The target is an archaeal NIPSNAP domain-containing protein.

Target sequence: MELVYTYEMDGDKAMKRLLDEEFWKRLGPTVRECKAMGQDMAGMCMYIKARDELAEEARKLLERSPAKELLGEERERLLKAFREEAEAAEAGMGAIFG

Starting antibody Fv (heavy chain H: and light chain L:, each numbered sequentially; target residues carry no prefix): VH: QVQLVQSGAEVKKPGSSVKVSCKASGGNFRNSLISWVRQAPGQGLEWMGWINPFRGTTNYAQKFQGRVIITADESSNTAYMELNSLKSEDTAVYYCAKLTLLGYYRGSGDSDEIEVIWGQGTMVTVSS VL: DIVLTQTPLSLPVSLGDQASISCRSSQSALQLGGDTYFHWYLQKPGQSPKLLIYKVSNRFSGVPDRFSGSGSGTDFTLKISRVEAEDLGVYFCSQAFSLDLTTFGAGTKLELK

Every structure, and the effect of every sequence change, was computed rather than measured.

What H:R30F/H:Y105D/H:R106L produced was weaker predicted binding. H:R30 had grazed L27, and H:Y105 had grazed R32. H:R106 had sat near K16, so leucine removed a possible repulsion, but the variant could not be placed reliably enough to see what offset that.

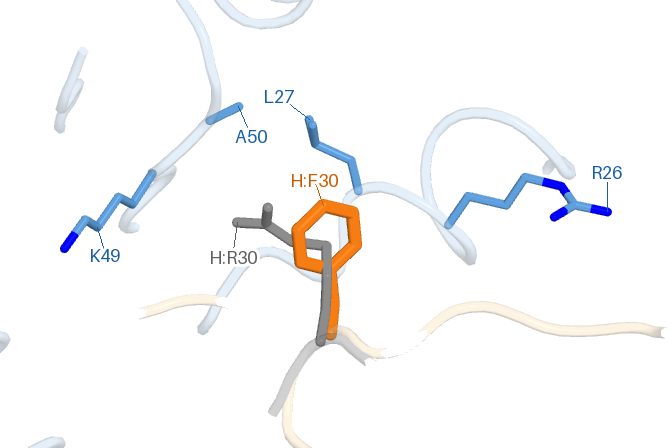
H:R30F near R26, L27 and K49, with the old side chain gray, the new one orange and target residues blue. Here and below, any dashes link polar atoms that lie close in one sampled model; the text goes by what most predictions agree on, which may be fewer bonds.

Following H:S35T/H:W50L/H:T57N/H:L99P, the antibody was predicted to bind much more weakly. H:S35 had rested on F97, H:W50 on E90, G94 and G98, and H:L99 on M93, I96 and F97, while H:T57 hydrogen-bonded to E90. No dependable pose emerged. Shrinking the tryptophan and constraining the base of CDR-H3 with proline could each have disturbed the packing around the target's C-terminus.

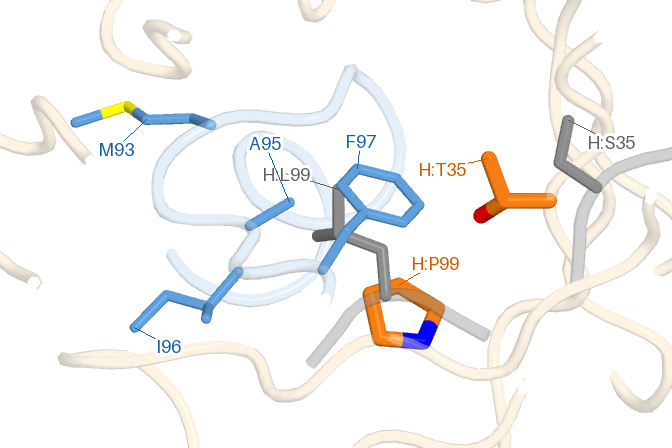
H:L99P and H:S35T with M93, I96 and F97.

If tested, H:G27I/H:N28P/H:Y105F would be expected to come out about level with the starting design, which was kept. H:I27 stayed clear of the target, H:P28 brushed K25 and R26 as the asparagine had, and H:F105 still skimmed R32. The tyrosine hydroxyl apparently contributed little at this edge.

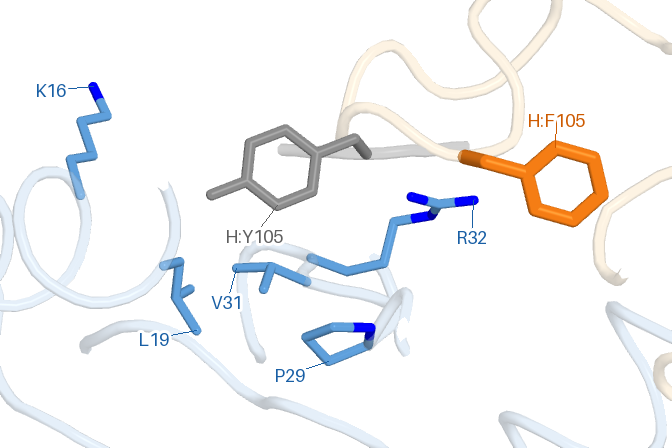
H:Y105F near P29, V31 and R32.

In the H:L99K/H:I114D/L:Y37D/L:H39N variant, the modelled interaction was greatly weakened. All four original residues had packed against I96, and L:H39 had also hydrogen-bonded to the A95 backbone. The new arrangement was uncertain, but burying charges around so hydrophobic a segment would probably be costly.

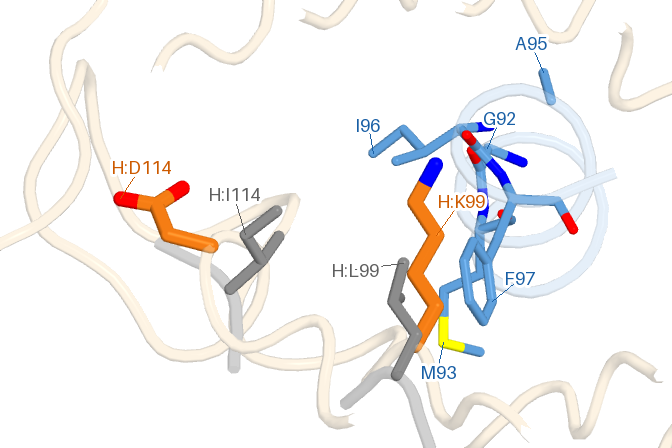
H:L99K and H:I114D beside M93, I96 and F97.

With H:T58E/H:Y104F/L:L101Q, the predicted complex seemed more tightly bound, and this became the best design so far. L:Q101 made a new backbone-to-backbone hydrogen bond with G98, while position H:58 remained out of contact. H:Y104 had packed on R32, E85 and A89 and hydrogen-bonded to the first two, yet phenylalanine only grazed R32. The contacts therefore explained the gain poorly.

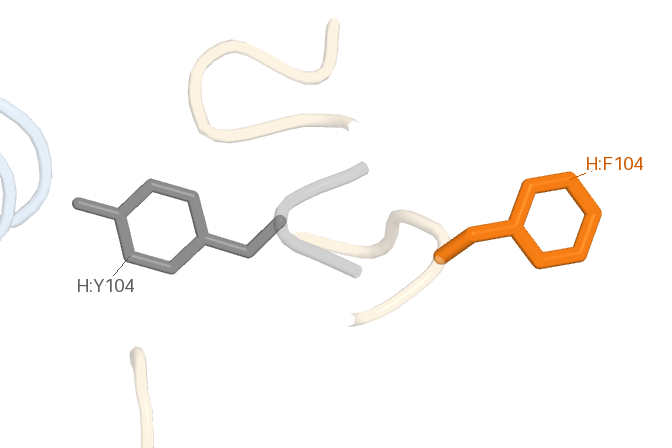
H:Y104F, with no target residue close enough to be drawn.

H:S32N/H:L99Y/L:Y37W/L:A96S gave far weaker predicted binding and no trustworthy pose. H:S32 had only skimmed M93, but H:L99 and L:Y37 had flanked I96, and L:A96 had rested on A95. Two larger aromatics may have crowded the end of the target helix.

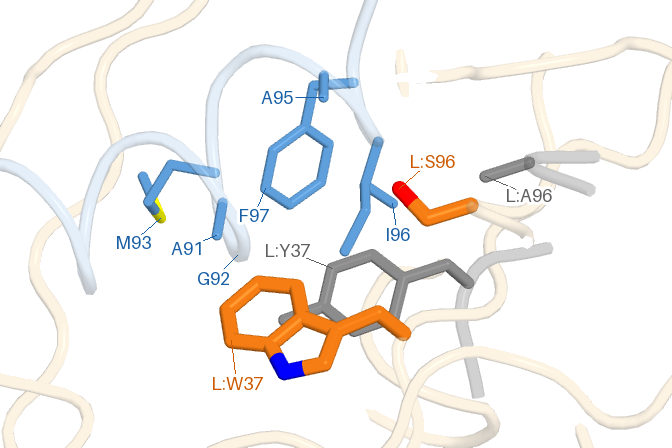
L:Y37W and L:A96S around A95 and I96.

After H:L33K/H:F54Y/L:D100Y, the antibody was expected to hold the target much more weakly. H:L33 had packed on M93 and H:F54 on Y47 and K49, while L:D100 lay at the fringe of G98. The model settled on no clear placement. Lysine seemed a poor partner for methionine, although the two tyrosines could also have contributed.

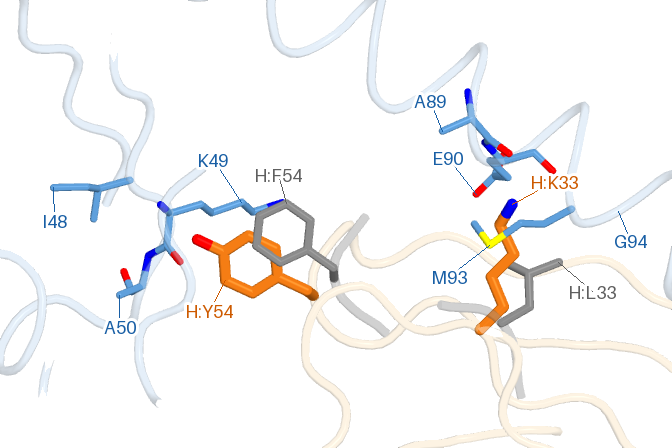
H:F54Y and H:L33K near K49, E90 and M93.

In a test, H:L99Y/H:Y105M/H:S108A/H:V116Y would be expected to fall far behind the best design so far. H:Y105 had packed on V31 and H:V116 on F97, whereas H:S108 had no steady contact. The complex was poorly defined, and the return of H:L99Y raised the suspicion that a ring did not fit among M93, I96 and F97.

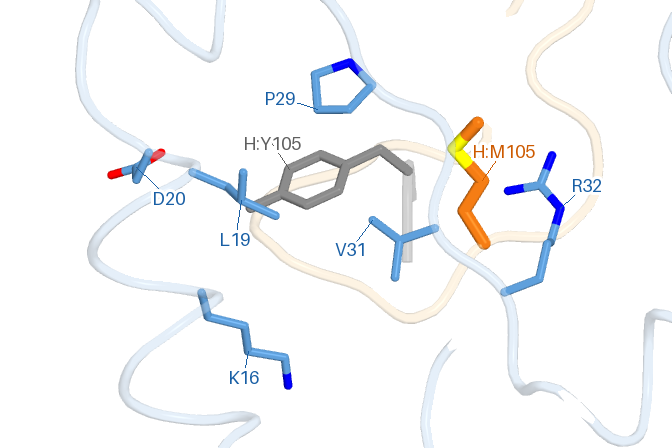
H:Y105M near P29, V31 and R32.

With H:L33F/H:S35N/H:S108N/H:G109M, the computed interaction was sharply weakened, leaving no convincing pose. Neither H:S108 nor H:G109 had been in steady contact. H:L33, however, had lain against M93, and H:S35 had both packed on F97 and hydrogen-bonded to its backbone. There may have been no room to enlarge this pair.

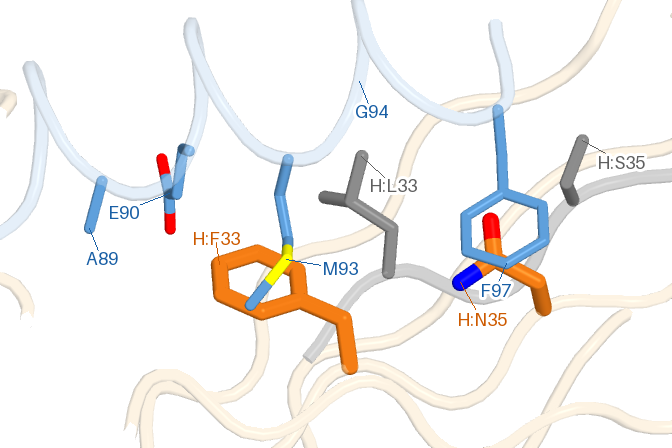
H:L33F and H:S35N beside M93 and F97.

With H:R106Y/H:G107L/H:V116Y/L:Y37F, the modelled complex seemed about as tightly bound as before, and the substitutions were not retained. H:Y106 packed on A88 and G92, where arginine had merely brushed R32, and H:L107 stayed out of contact. H:Y116 and L:F37 kept their predecessors' partners. F97 gained a contact with H:L33 but lost H:W118 and the H:S35 hydrogen bond, so the changes may have cancelled. Since H:V116Y was tolerated here, it seemed a less likely cause of the earlier drop.

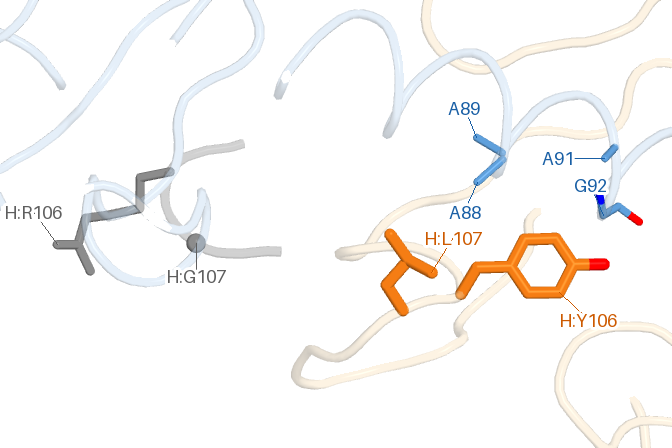
H:R106Y and H:G107L with A88 and G92.

The result of L:Y37L/L:H39S/L:L99F was much weaker predicted binding. L:Y37 and L:H39 had cradled A95 and I96, and L:L99 had packed on A91. Although the variant's position was unreliable, serine was probably too short to reproduce the histidine's hydrogen bond to the A95 backbone.

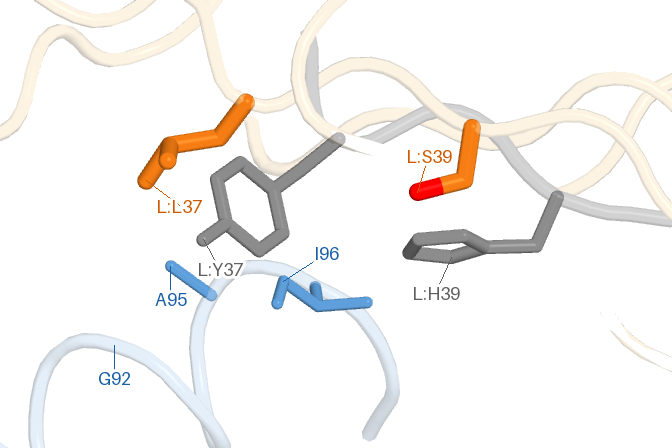
L:Y37L and L:H39S beside A95 and I96.

Following H:N31H/H:G103S/L:Y37Q, the antibody was predicted to bind more strongly, making this the best design so far. H:N31 had only grazed M93, whereas histidine hydrogen-bonded to T30, plausibly adding a second point of attachment away from the helix. H:S103 came just within reach of R32. L:Q37 kept A95 but gave up I96, so a ring was not essential there. Elsewhere, H:F104 settled on A86 and A89, H:F54 exchanged its packing on K49 for A86, and H:R30 left G28.

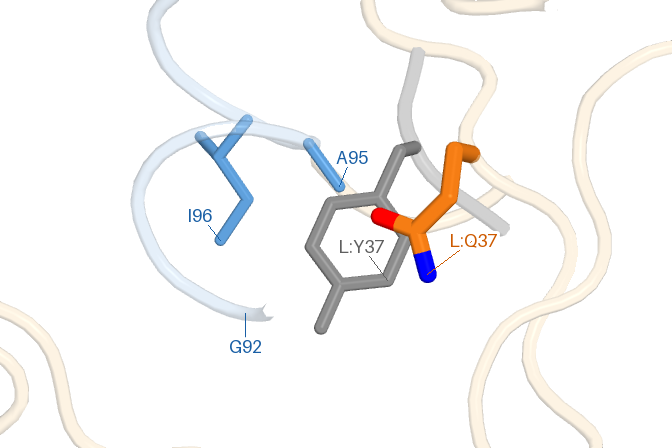
L:Y37Q near G92, A95 and I96.

If tested, H:F54M/H:R106G/H:V116I/L:D100N would be expected to come out ahead, and it became the best design so far. H:M54 kept A86 but lost Y47, H:G106 and H:I116 gave up contacts with R32 and F97 respectively, and L:N100 newly brushed G98. The gains were mostly indirect: H:H31 bonded to the G28 backbone, H:L101 reached G92, and H:F104 moved from A86 to A88, although L:L99 lost A95. Glycine may have helped CDR-H3 settle, and removing the aspartate may have eased repulsion near the target's terminal carboxylate, but neither was tried alone.

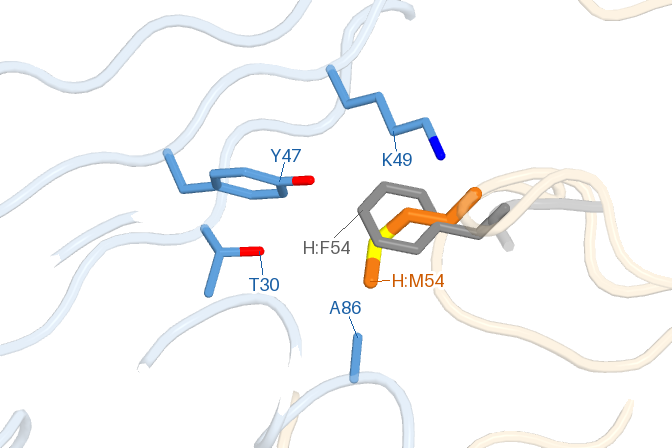
H:F54M with Y47, K49 and A86.

In the H:S32F/H:T57N/H:I114Q variant, the predicted interaction was much weakened and the pose became doubtful. H:S32 had been at the margin of M93, H:T57 had hydrogen-bonded to E90, and H:I114 had packed on I96. Asparagine can also donate a hydrogen bond, but its reach differs, and glutamine offered I96 a less hydrophobic partner.

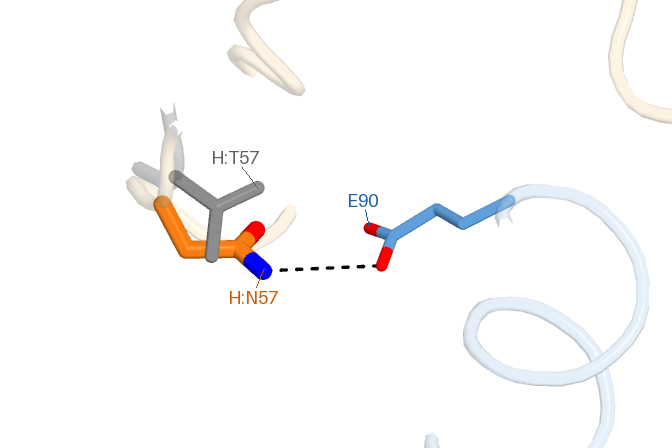
H:T57N next to E90.

With H:W50S/H:M54Y/L:L99V, the computed complex seemed far more loosely bound. H:W50 had lain against E90 and G98, H:M54 against A86, and L:L99 against A91. No firm placement was found. Serine and valine probably left gaps, especially as glycine and alanine offer little side chain to fill them from the target's side.

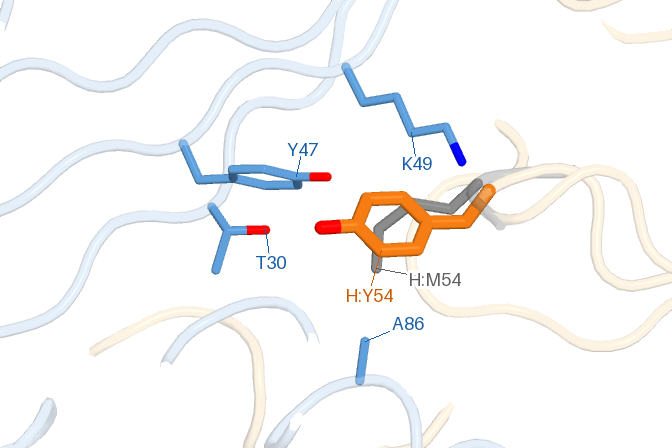
H:M54Y near Y47, K49 and A86.

What H:W50N/H:L101F/H:F104H/H:Y105T yielded was far weaker predicted binding, with the geometry unresolved. Besides removing the tryptophan, it altered the CDR-H3 residues covering the helix: H:L101 on A89, G92 and M93, H:F104 on E85, A88 and A89, and H:Y105 on A89. Histidine and threonine may have been too polar for this alanine-rich face.

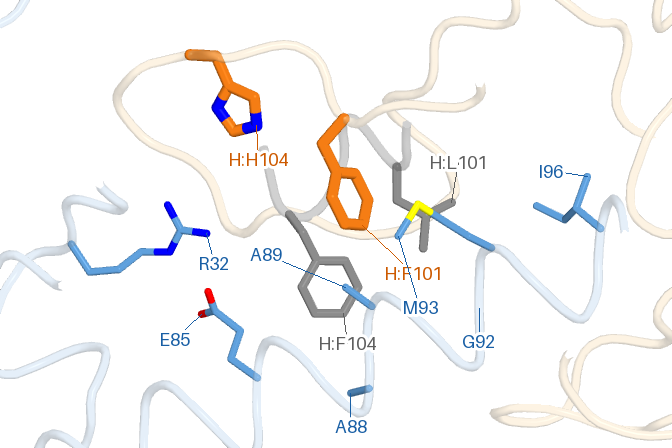
H:F104H and H:L101F along E85, A88, A89 and M93.

After H:L33F/H:R55S/H:L99Y, the antibody was predicted to bind much more weakly, and no credible pose was obtained. H:R55 had packed on A86 and formed salt bridges with E87 and E90, which serine could not replace. Both leucines on M93 also became aromatic, so lost charge pairing could not be separated from possible crowding.

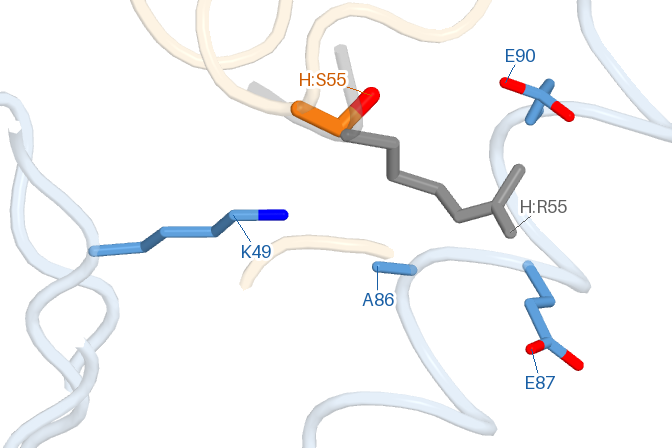
H:R55S beside A86, E87 and E90.

The best design overall carried H:N31H/H:F54M/H:T58E/H:G103S/H:Y104F/H:R106G/H:V116I/L:Y37Q/L:D100N/L:L101Q. It was predicted to bind far better than the start, although its interface was modelled with only moderate confidence.

Final sequence: VH: QVQLVQSGAEVKKPGSSVKVSCKASGGNFRHSLISWVRQAPGQGLEWMGWINPMRGTENYAQKFQGRVIITADESSNTAYMELNSLKSEDTAVYYCAKLTLLSFYGGSGDSDEIEIIWGQGTMVTVSS VL: DIVLTQTPLSLPVSLGDQASISCRSSQSALQLGGDTQFHWYLQKPGQSPKLLIYKVSNRFSGVPDRFSGSGSGTDFTLKISRVEAEDLGVYFCSQAFSLNQTTFGAGTKLELK

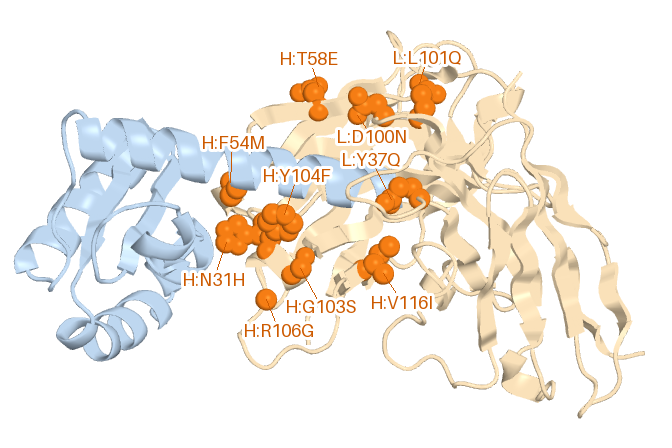
The whole final complex, with the target pale blue, the binder pale orange and side chains that differ from the start as orange spheres.

Because substitutions always came in groups, the preferences at individual positions remained inferences. The predictions favored a snug, largely hydrophobic cradle for the target's last helix and its F97–G98 tail. That meant leucines at H:33 and H:99 against M93, isoleucine at H:114 against I96, a small serine at H:35 beside F97, and tryptophan at H:50 over G98. It also meant L:H39 bonding to the A95 backbone and leucine at L:99 on A91. Every variant that changed one of these fell sharply.

Further along the helix, the predictions favored nonpolar cover from H:L101 and H:F104 over the alanines, and polar partners for the glutamates: H:R55 for E87 and E90, with H:N52 and H:T57 also bonding to E90. The room for change lay around this core, where the gains included histidine at H:31 reaching G28 and T30, methionine at H:54, glycine at H:106 and glutamine at L:37. The changes to avoid appeared to be charges or larger rings against M93 and I96, a smaller residue at H:50, and loss of the partners for E90.